The target is an ABM domain-containing protein from Paenibacillus.

Target sequence: MFVKMYIYHVNLTRIAEYEKIMERADKLYKRYVNYELFYMESEEDPGKFIEVQTYASEELYEIGHKLINKDPEFMDLYQSFEAVLAPHNKEIHEETLRDH

Starting nanobody, numbered sequentially along the chain: QVQLVESGGGLVQAGGSLRLACIASGRTSSLYAMAWFRQAPGKEREFVAAIRWSDGSTYYGESVKGRFTISRDNAKNTVYLQMNRLKPEDTAVYFCAAQLFYYSTQDDEEDYIFWGQGTQVTVSS

Backbone model:
């Protein structure tokens, strides 16, 4: 199992918009790759989200993302996602994980 | 949106040096890597060099290894390509590109979603 984890802060006034963006992103990704998406907000740090994507293998992740990159809807989704990040903390922390 | 602007191209004699810059503007916090590709007349675009944003790891095409150095300036969101001992076969349009997603390799142009307009480098014999 190949896992991607992302940690970022969403603008507190735009969380409903973020949720719609995540729904659109999930539909787009599932056109090209079998994966599962989970995301959670921190209780201790309102607006901090942890996003987890799971793939059966690294190869499936890479093949899927090559196709997603070519889909014109992806750029619009990415711009929308960037727009809802917290204005003073736009950093996205990324980790790649595998099971043992 | 990320925009990439190349600069520093031009005409140089063989054996000379040139330094290219690529300035990334906009929402650059999510970029994973930046790279240079080049395309000579009548040839396919080829990988030149890449630098990974998270750890600064660098990658080079075989034809430029040892002559070119990729580096970044964290304060300015700028990536440089220092090109030394230039040869006529280095003549090409040089493109800056940026990678949004993690990939295990850095030399595949299909993995880069943002692209600059390119800058011409001409090496005279």
């Amino acid at each position: 199992m190949f896992v991607k984890m992302y940690i970022y802060h969403v603008n507190l006034t735009r969380i409903a918009e973020y949720e719609k963006i995540m729904e659109r992103a999930d539909k787009l990704y599932k056109r090209y790759v079998n994966y599962e998406l989970f995301y959670m907000e921190s209780e201790e740090d309102p607006g901090k989200f942890i996003e987890v994507q799971t793939y059966a293998s690294e190869e499936l992740y890479e093949i899927g993302h090559k196709l997603i990159n070519k889909d014109p809807e992806f750029m619009d989704l990415y711009q929308s996602f960037e727009a809802v990040l917290a204005p003073h903390n736009k950093e996205i922390h990324e980790e790649t994980l595998r099971d043992h | 949106q990320v925009q990439l602007v190349e600069s520093g191209g031009g005409l140089v004699q063989a054996g000379g040096s040139l330094r290219l810059a690529c300035i990334a503007s906009g929402r650059t916090s999510s970029l994973y890597a930046m790279a240079w590709f080049r395309q000579a007349p009548g040839k396919e675009r080829e990988f030149v060099a890449a630098i990974r944003w998270s750890d600064g790891s660098t990658y080079y095409g075989e034809s430029v290894k040892g002559r070119f150095t990729i580096s970044r300036d964290n304060a300015k969101n700028t990536v440089y390509l220092q090109m030394n001992r230039l040869k006529p076969e280095d003549t090409a349009v040089y493109f800056c590109a940026a990678q949004l997603f993690y990939y295990s390799t850095q030399d595949d142009e299909e993995d880069y979603i943002f692209w600059g307009q390119g800058t011409q480098v001409t090496v005279s014999s």

Nothing here is measured in a lab: all structures and effects are computed predictions.

The starting nanobody has no reliably modelled pose, so its contacts are unknown. What does Y102->W in its CDR3 do?

Prediction: The mutant scores below the start. Its placement is also uncertain, so no contact explains the drop.

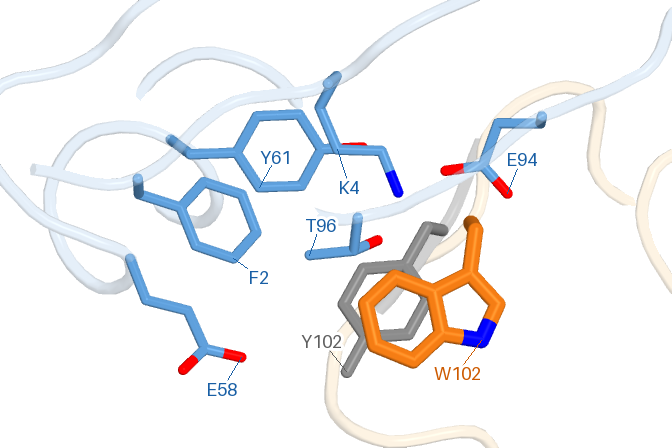
Y102->W near target Y61 and E94, with the old side chain gray, the new one orange and target residues blue. These views use one predicted model apiece and draw its polar contacts as dashes; the text goes by what most predictions agree on, which may be fewer bonds.

The binder's Y103 likewise has no known partners. How does Y103->K fare?

Prediction: The change is computed to be unfavorable. Again, there is no dependable pose to interpret.

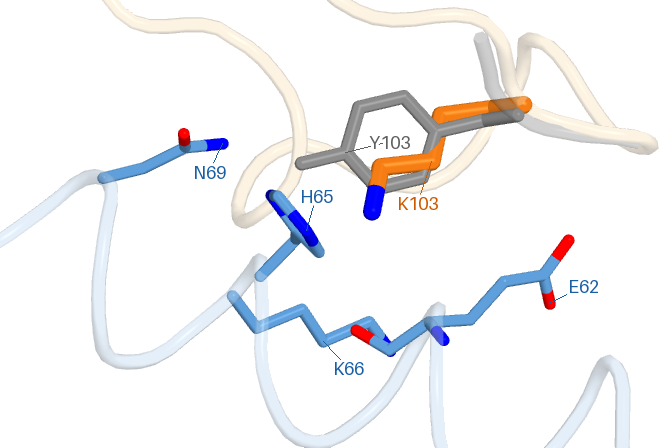
Y103->K with target E62, H65, K66 and N69.

What about D111->L, at another CDR3 position with unknown contacts?

Prediction: Predicted affinity increases greatly, and this becomes the working design. A pose emerges with L111 against the target's helical residues E62 and K66. Leucine probably suits the hydrocarbon stems of those side chains, whereas aspartate may be repelled by E62.

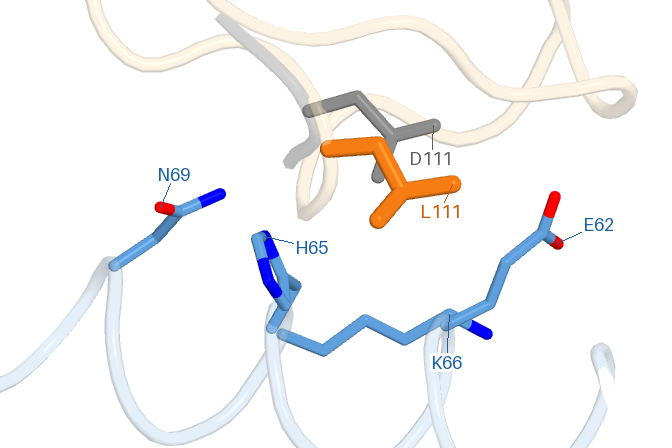
D111->L with target E62, H65, K66 and N69.

S57, in CDR2, makes no consistent contact with the target. Does S57->I matter?

Prediction: The mutant scores level with the working design and is set aside. Isoleucine finds no lasting partner either.

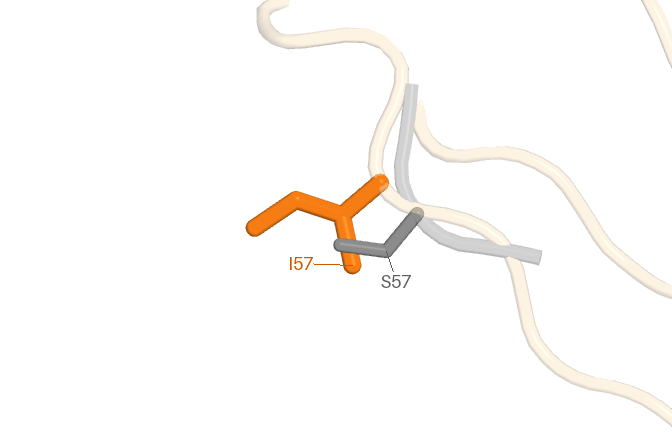
S57->I, with no target residue close enough to draw.

In CDR3, D108 forms a salt bridge with target K66. What follows from D108->Y?

Prediction: Predicted affinity decreases sharply. Tyrosine rests against K66 without pairing with its charge. Binder L111 trades E62 for H65, L100 leaves F74, and E110 loses its salt bridge to K70. The aspartate seems to help position the whole loop.

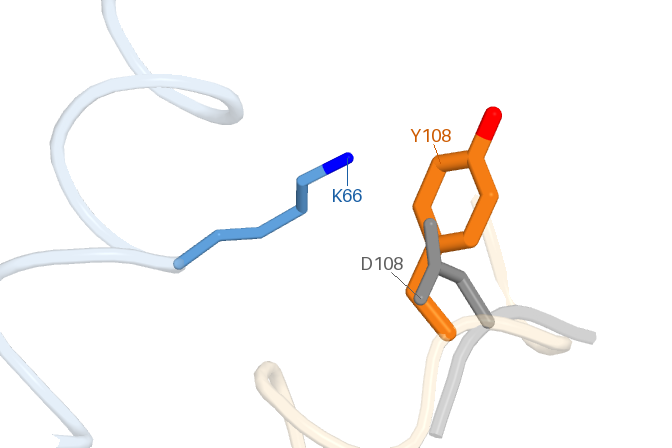
D108->Y with target K66.

CDR3's S104 hydrogen-bonds to target E58 and E62, with a backbone bond to E62 as well. What is the effect of S104->K?

Prediction: The change is computed to be favorable and joins the working design. Lysine lies against E58 and retains only the backbone bond, while binder Q1 leaves target Q79. No salt bridge appears, but a positive charge plausibly suits this acidic patch.

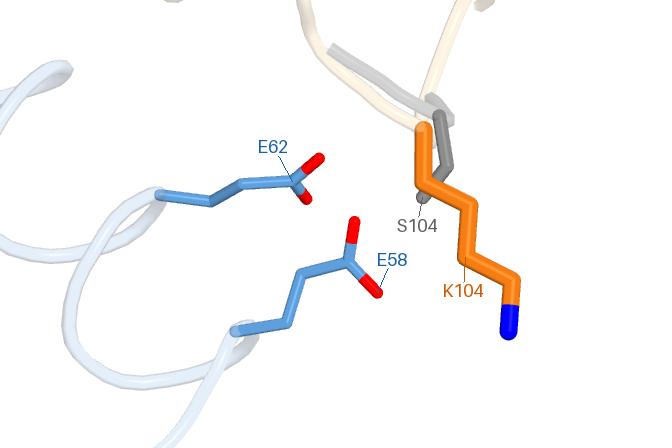
S104->K with target E58 and E62.

R27, in CDR1, forms a salt bridge with target E82 and also touches the like-charged K90. How does R27->T compare?

Prediction: Predicted affinity is essentially unchanged, and R27 stays. Threonine touches only E82. Losing the attraction to E82 may be offset by relief from K90.

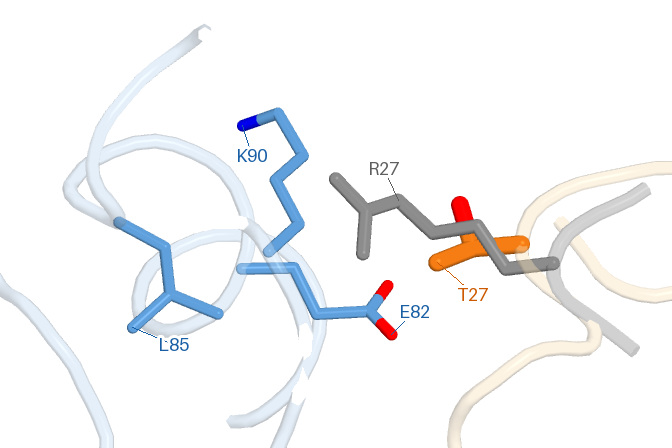
R27->T with target E82, L85 and K90.

The binder's Y103 now sits against target Y61, E62 and H65, hydrogen-bonding to H65. What does Y103->H do?

Prediction: This mutant scores far below the working design. Histidine keeps the same neighbors but redirects its hydrogen bond to E62, which loses its bonds to binder T105 and its contact with L111. Q1 regains target Q79. The smaller ring probably disturbs the arrangement around E62.

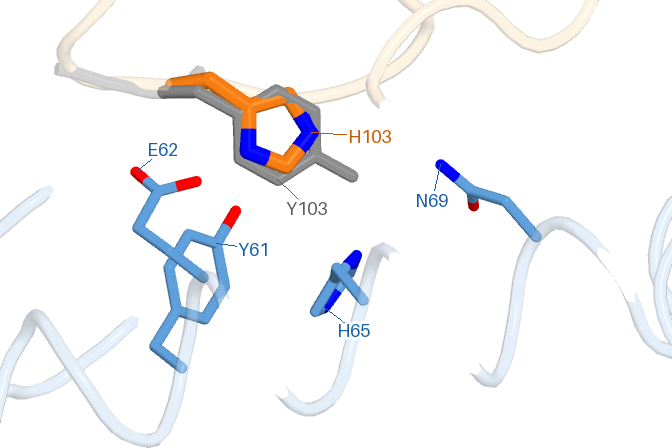
Y103->H with target Y61, E62, H65 and N69.

Binder L111 lies against target E62 and K66. What happens with L111->R?

Prediction: The change is computed to be strongly unfavorable, and the pose becomes uncertain again. Since aspartate also gives no reliable pose, this spot appears to prefer a nonpolar side chain to either charge.

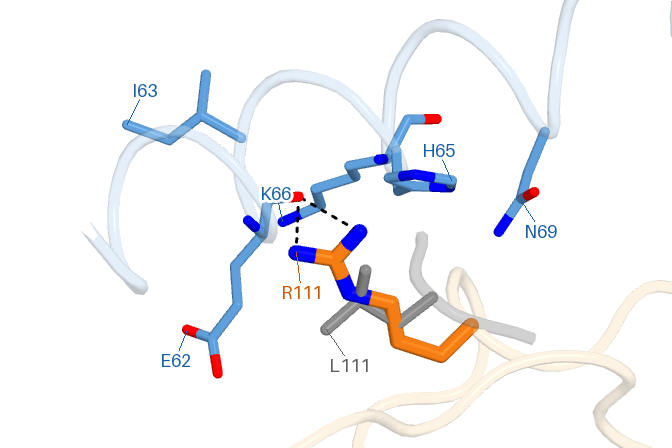
L111->R with target E62, I63, H65, K66 and N69.

CDR3's E110 touches target K66, forms a salt bridge with K70 and bonds to N69 through the backbone. Where does E110->V rank?

Prediction: It scores below the working design. Valine preserves the packing and backbone bond but not the salt bridge, the likely cost. L111 also leaves E62, and new contacts from binder Q1 to Q79 and E82 do not compensate.

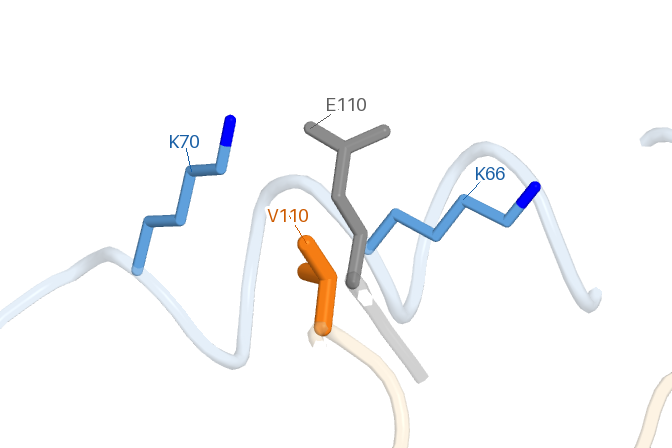
E110->V with target K66 and K70.

Return to binder R27, beside target E82 and K90. What comes of R27->W?

Prediction: The change is computed to be neutral and is not kept. Tryptophan makes no persistent contact, so arginine's interactions here seem to add little overall.

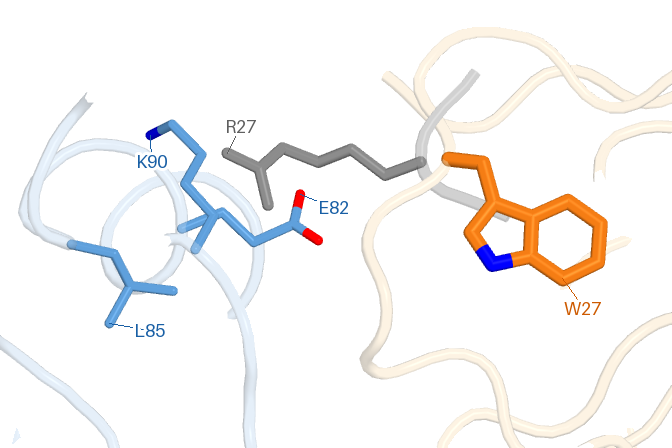
R27->W with target E82, L85 and K90.

L100, in CDR3, nestles against the target's aromatic F74 and Y78. How does L100->N fare?

Prediction: Predicted affinity decreases. Asparagine touches only Y78, and binder F101 also loses F74, although Q1 gains a backbone bond to E82. A polar amide is probably a poor match for this hydrophobic patch.

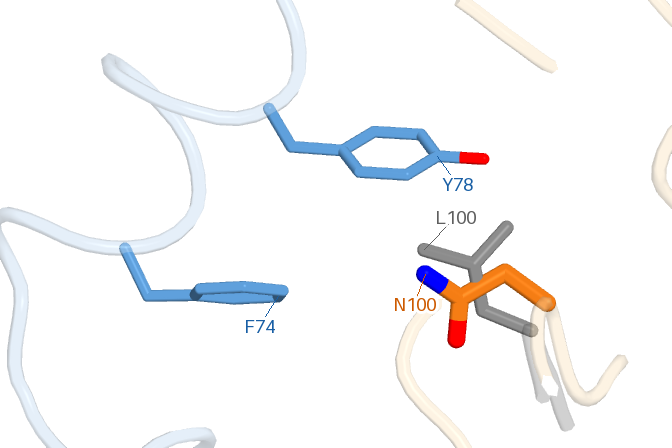
L100->N with target F74 and Y78.

Next door, the binder's F101 contacts Y6 on a target strand and H65 and F74 on helices. What does F101->V do?

Prediction: The change is computed to be unfavorable. Valine retains only Y6, and a new hydrogen bond from binder S30 to Y78 does not make up the difference. Spanning strand and helices seems to take a larger side chain.

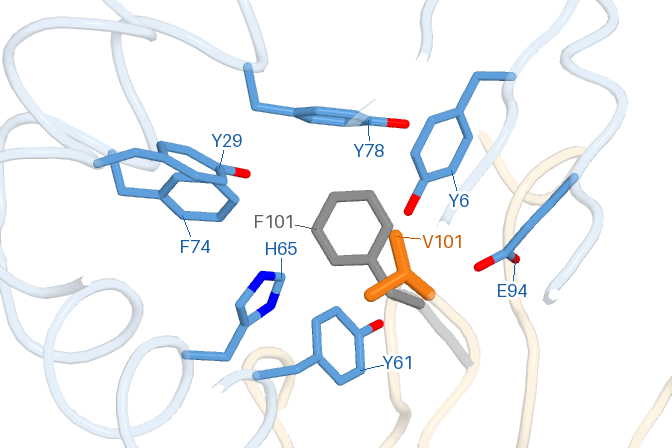
F101->V with target Y6, H65, F74 and neighboring residues.

With leucine at binder position 100 touching F74 and Y78, what is the effect of L100->V?

Prediction: The mutant falls below the working design. Valine keeps Y78 but misses F74, and L111 leaves E62, while binder F114 picks up Y78 and Q1 picks up Q79. Valine is hydrophobic but apparently too short.

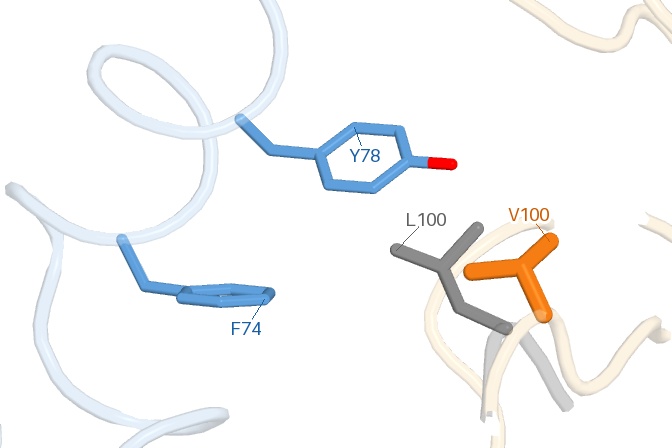
L100->V with target F74 and Y78.

And L100->F, at the same contact with F74 and Y78?

Prediction: Predicted affinity decreases steeply. Phenylalanine also touches only Y78. Every replacement tried loses F74, suggesting that leucine's shape matters, though the contacts do not explain why this drop is larger.

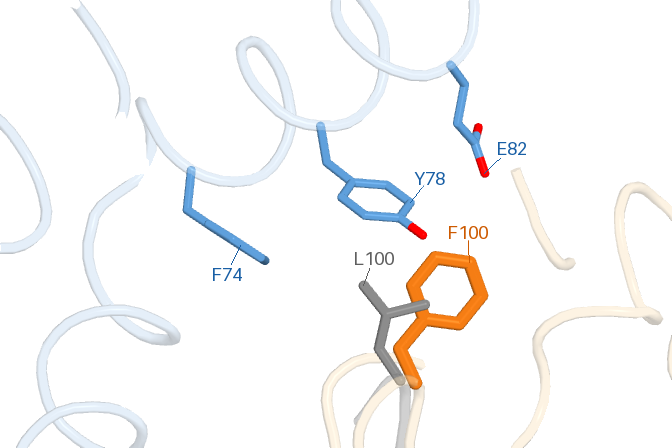
L100->F with target F74, Y78 and E82.

Y32, in CDR1, leans on E94 in a target strand. What follows from Y32->K?

Prediction: The mutant scores above the working design and replaces it. Lysine still touches E94, while binder Y102 loses target T96. Opposite charges may account for the gain, although no salt bridge is modelled.

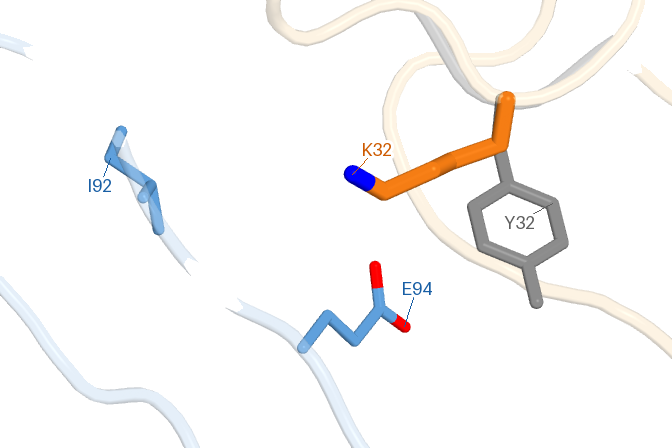
Y32->K with target I92 and E94.

CDR3's I113 contacts target N69, F74 and M75. How does I113->Y compare?

Prediction: The change is computed to be unfavorable. Tyrosine touches the same residues, so the contacts leave the result unexplained.

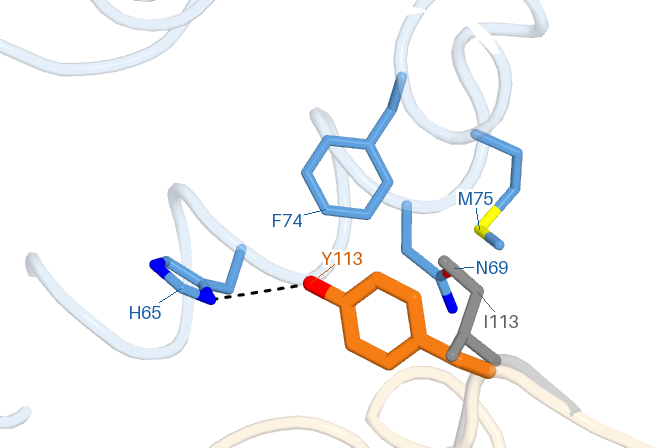
I113->Y with target N69, F74 and M75.

The best design carries D111->L/S104->K/Y32->K. It scores far above the start and has a confidently predicted interface.

Final sequence: QVQLVESGGGLVQAGGSLRLACIASGRTSSLKAMAWFRQAPGKEREFVAAIRWSDGSTYYGESVKGRFTISRDNAKNTVYLQMNRLKPEDTAVYFCAAQLFYYKTQDDEELYIFWGQGTQVTVSS

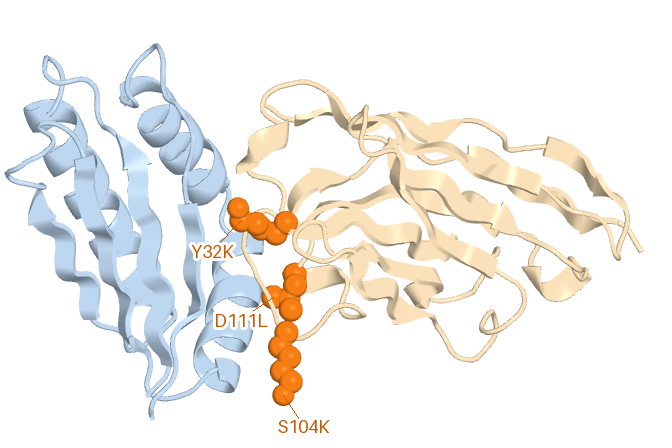
The final complex, with the target pale blue, the binder pale orange and side chains that differ from the start as orange spheres.

The predictions favor a binder whose CDR3 carries the interface, mainly along the target's helices from E58 to Y78. They favor leucine at binder position 111 against E62 and K66, leucine at 100 against F74 and Y78, and isoleucine at 113 beside F74 and M75. F101 reaches from Y6 to H65 and F74, and Y103 hydrogen-bonds to H65.

Around this core, complementary charge is favored: the binder's acidic D108 and E110 face K66 and K70, and its lysines at 104 and 32 face E58 and E94. Positions 27 and 57 tolerate the changes tried. The predictions argue against a charge at 111, removing the acids at 108 or 110, smaller side chains at 101 or 103, a polar or shorter one at 100, and aromatic rings at 100 or 113.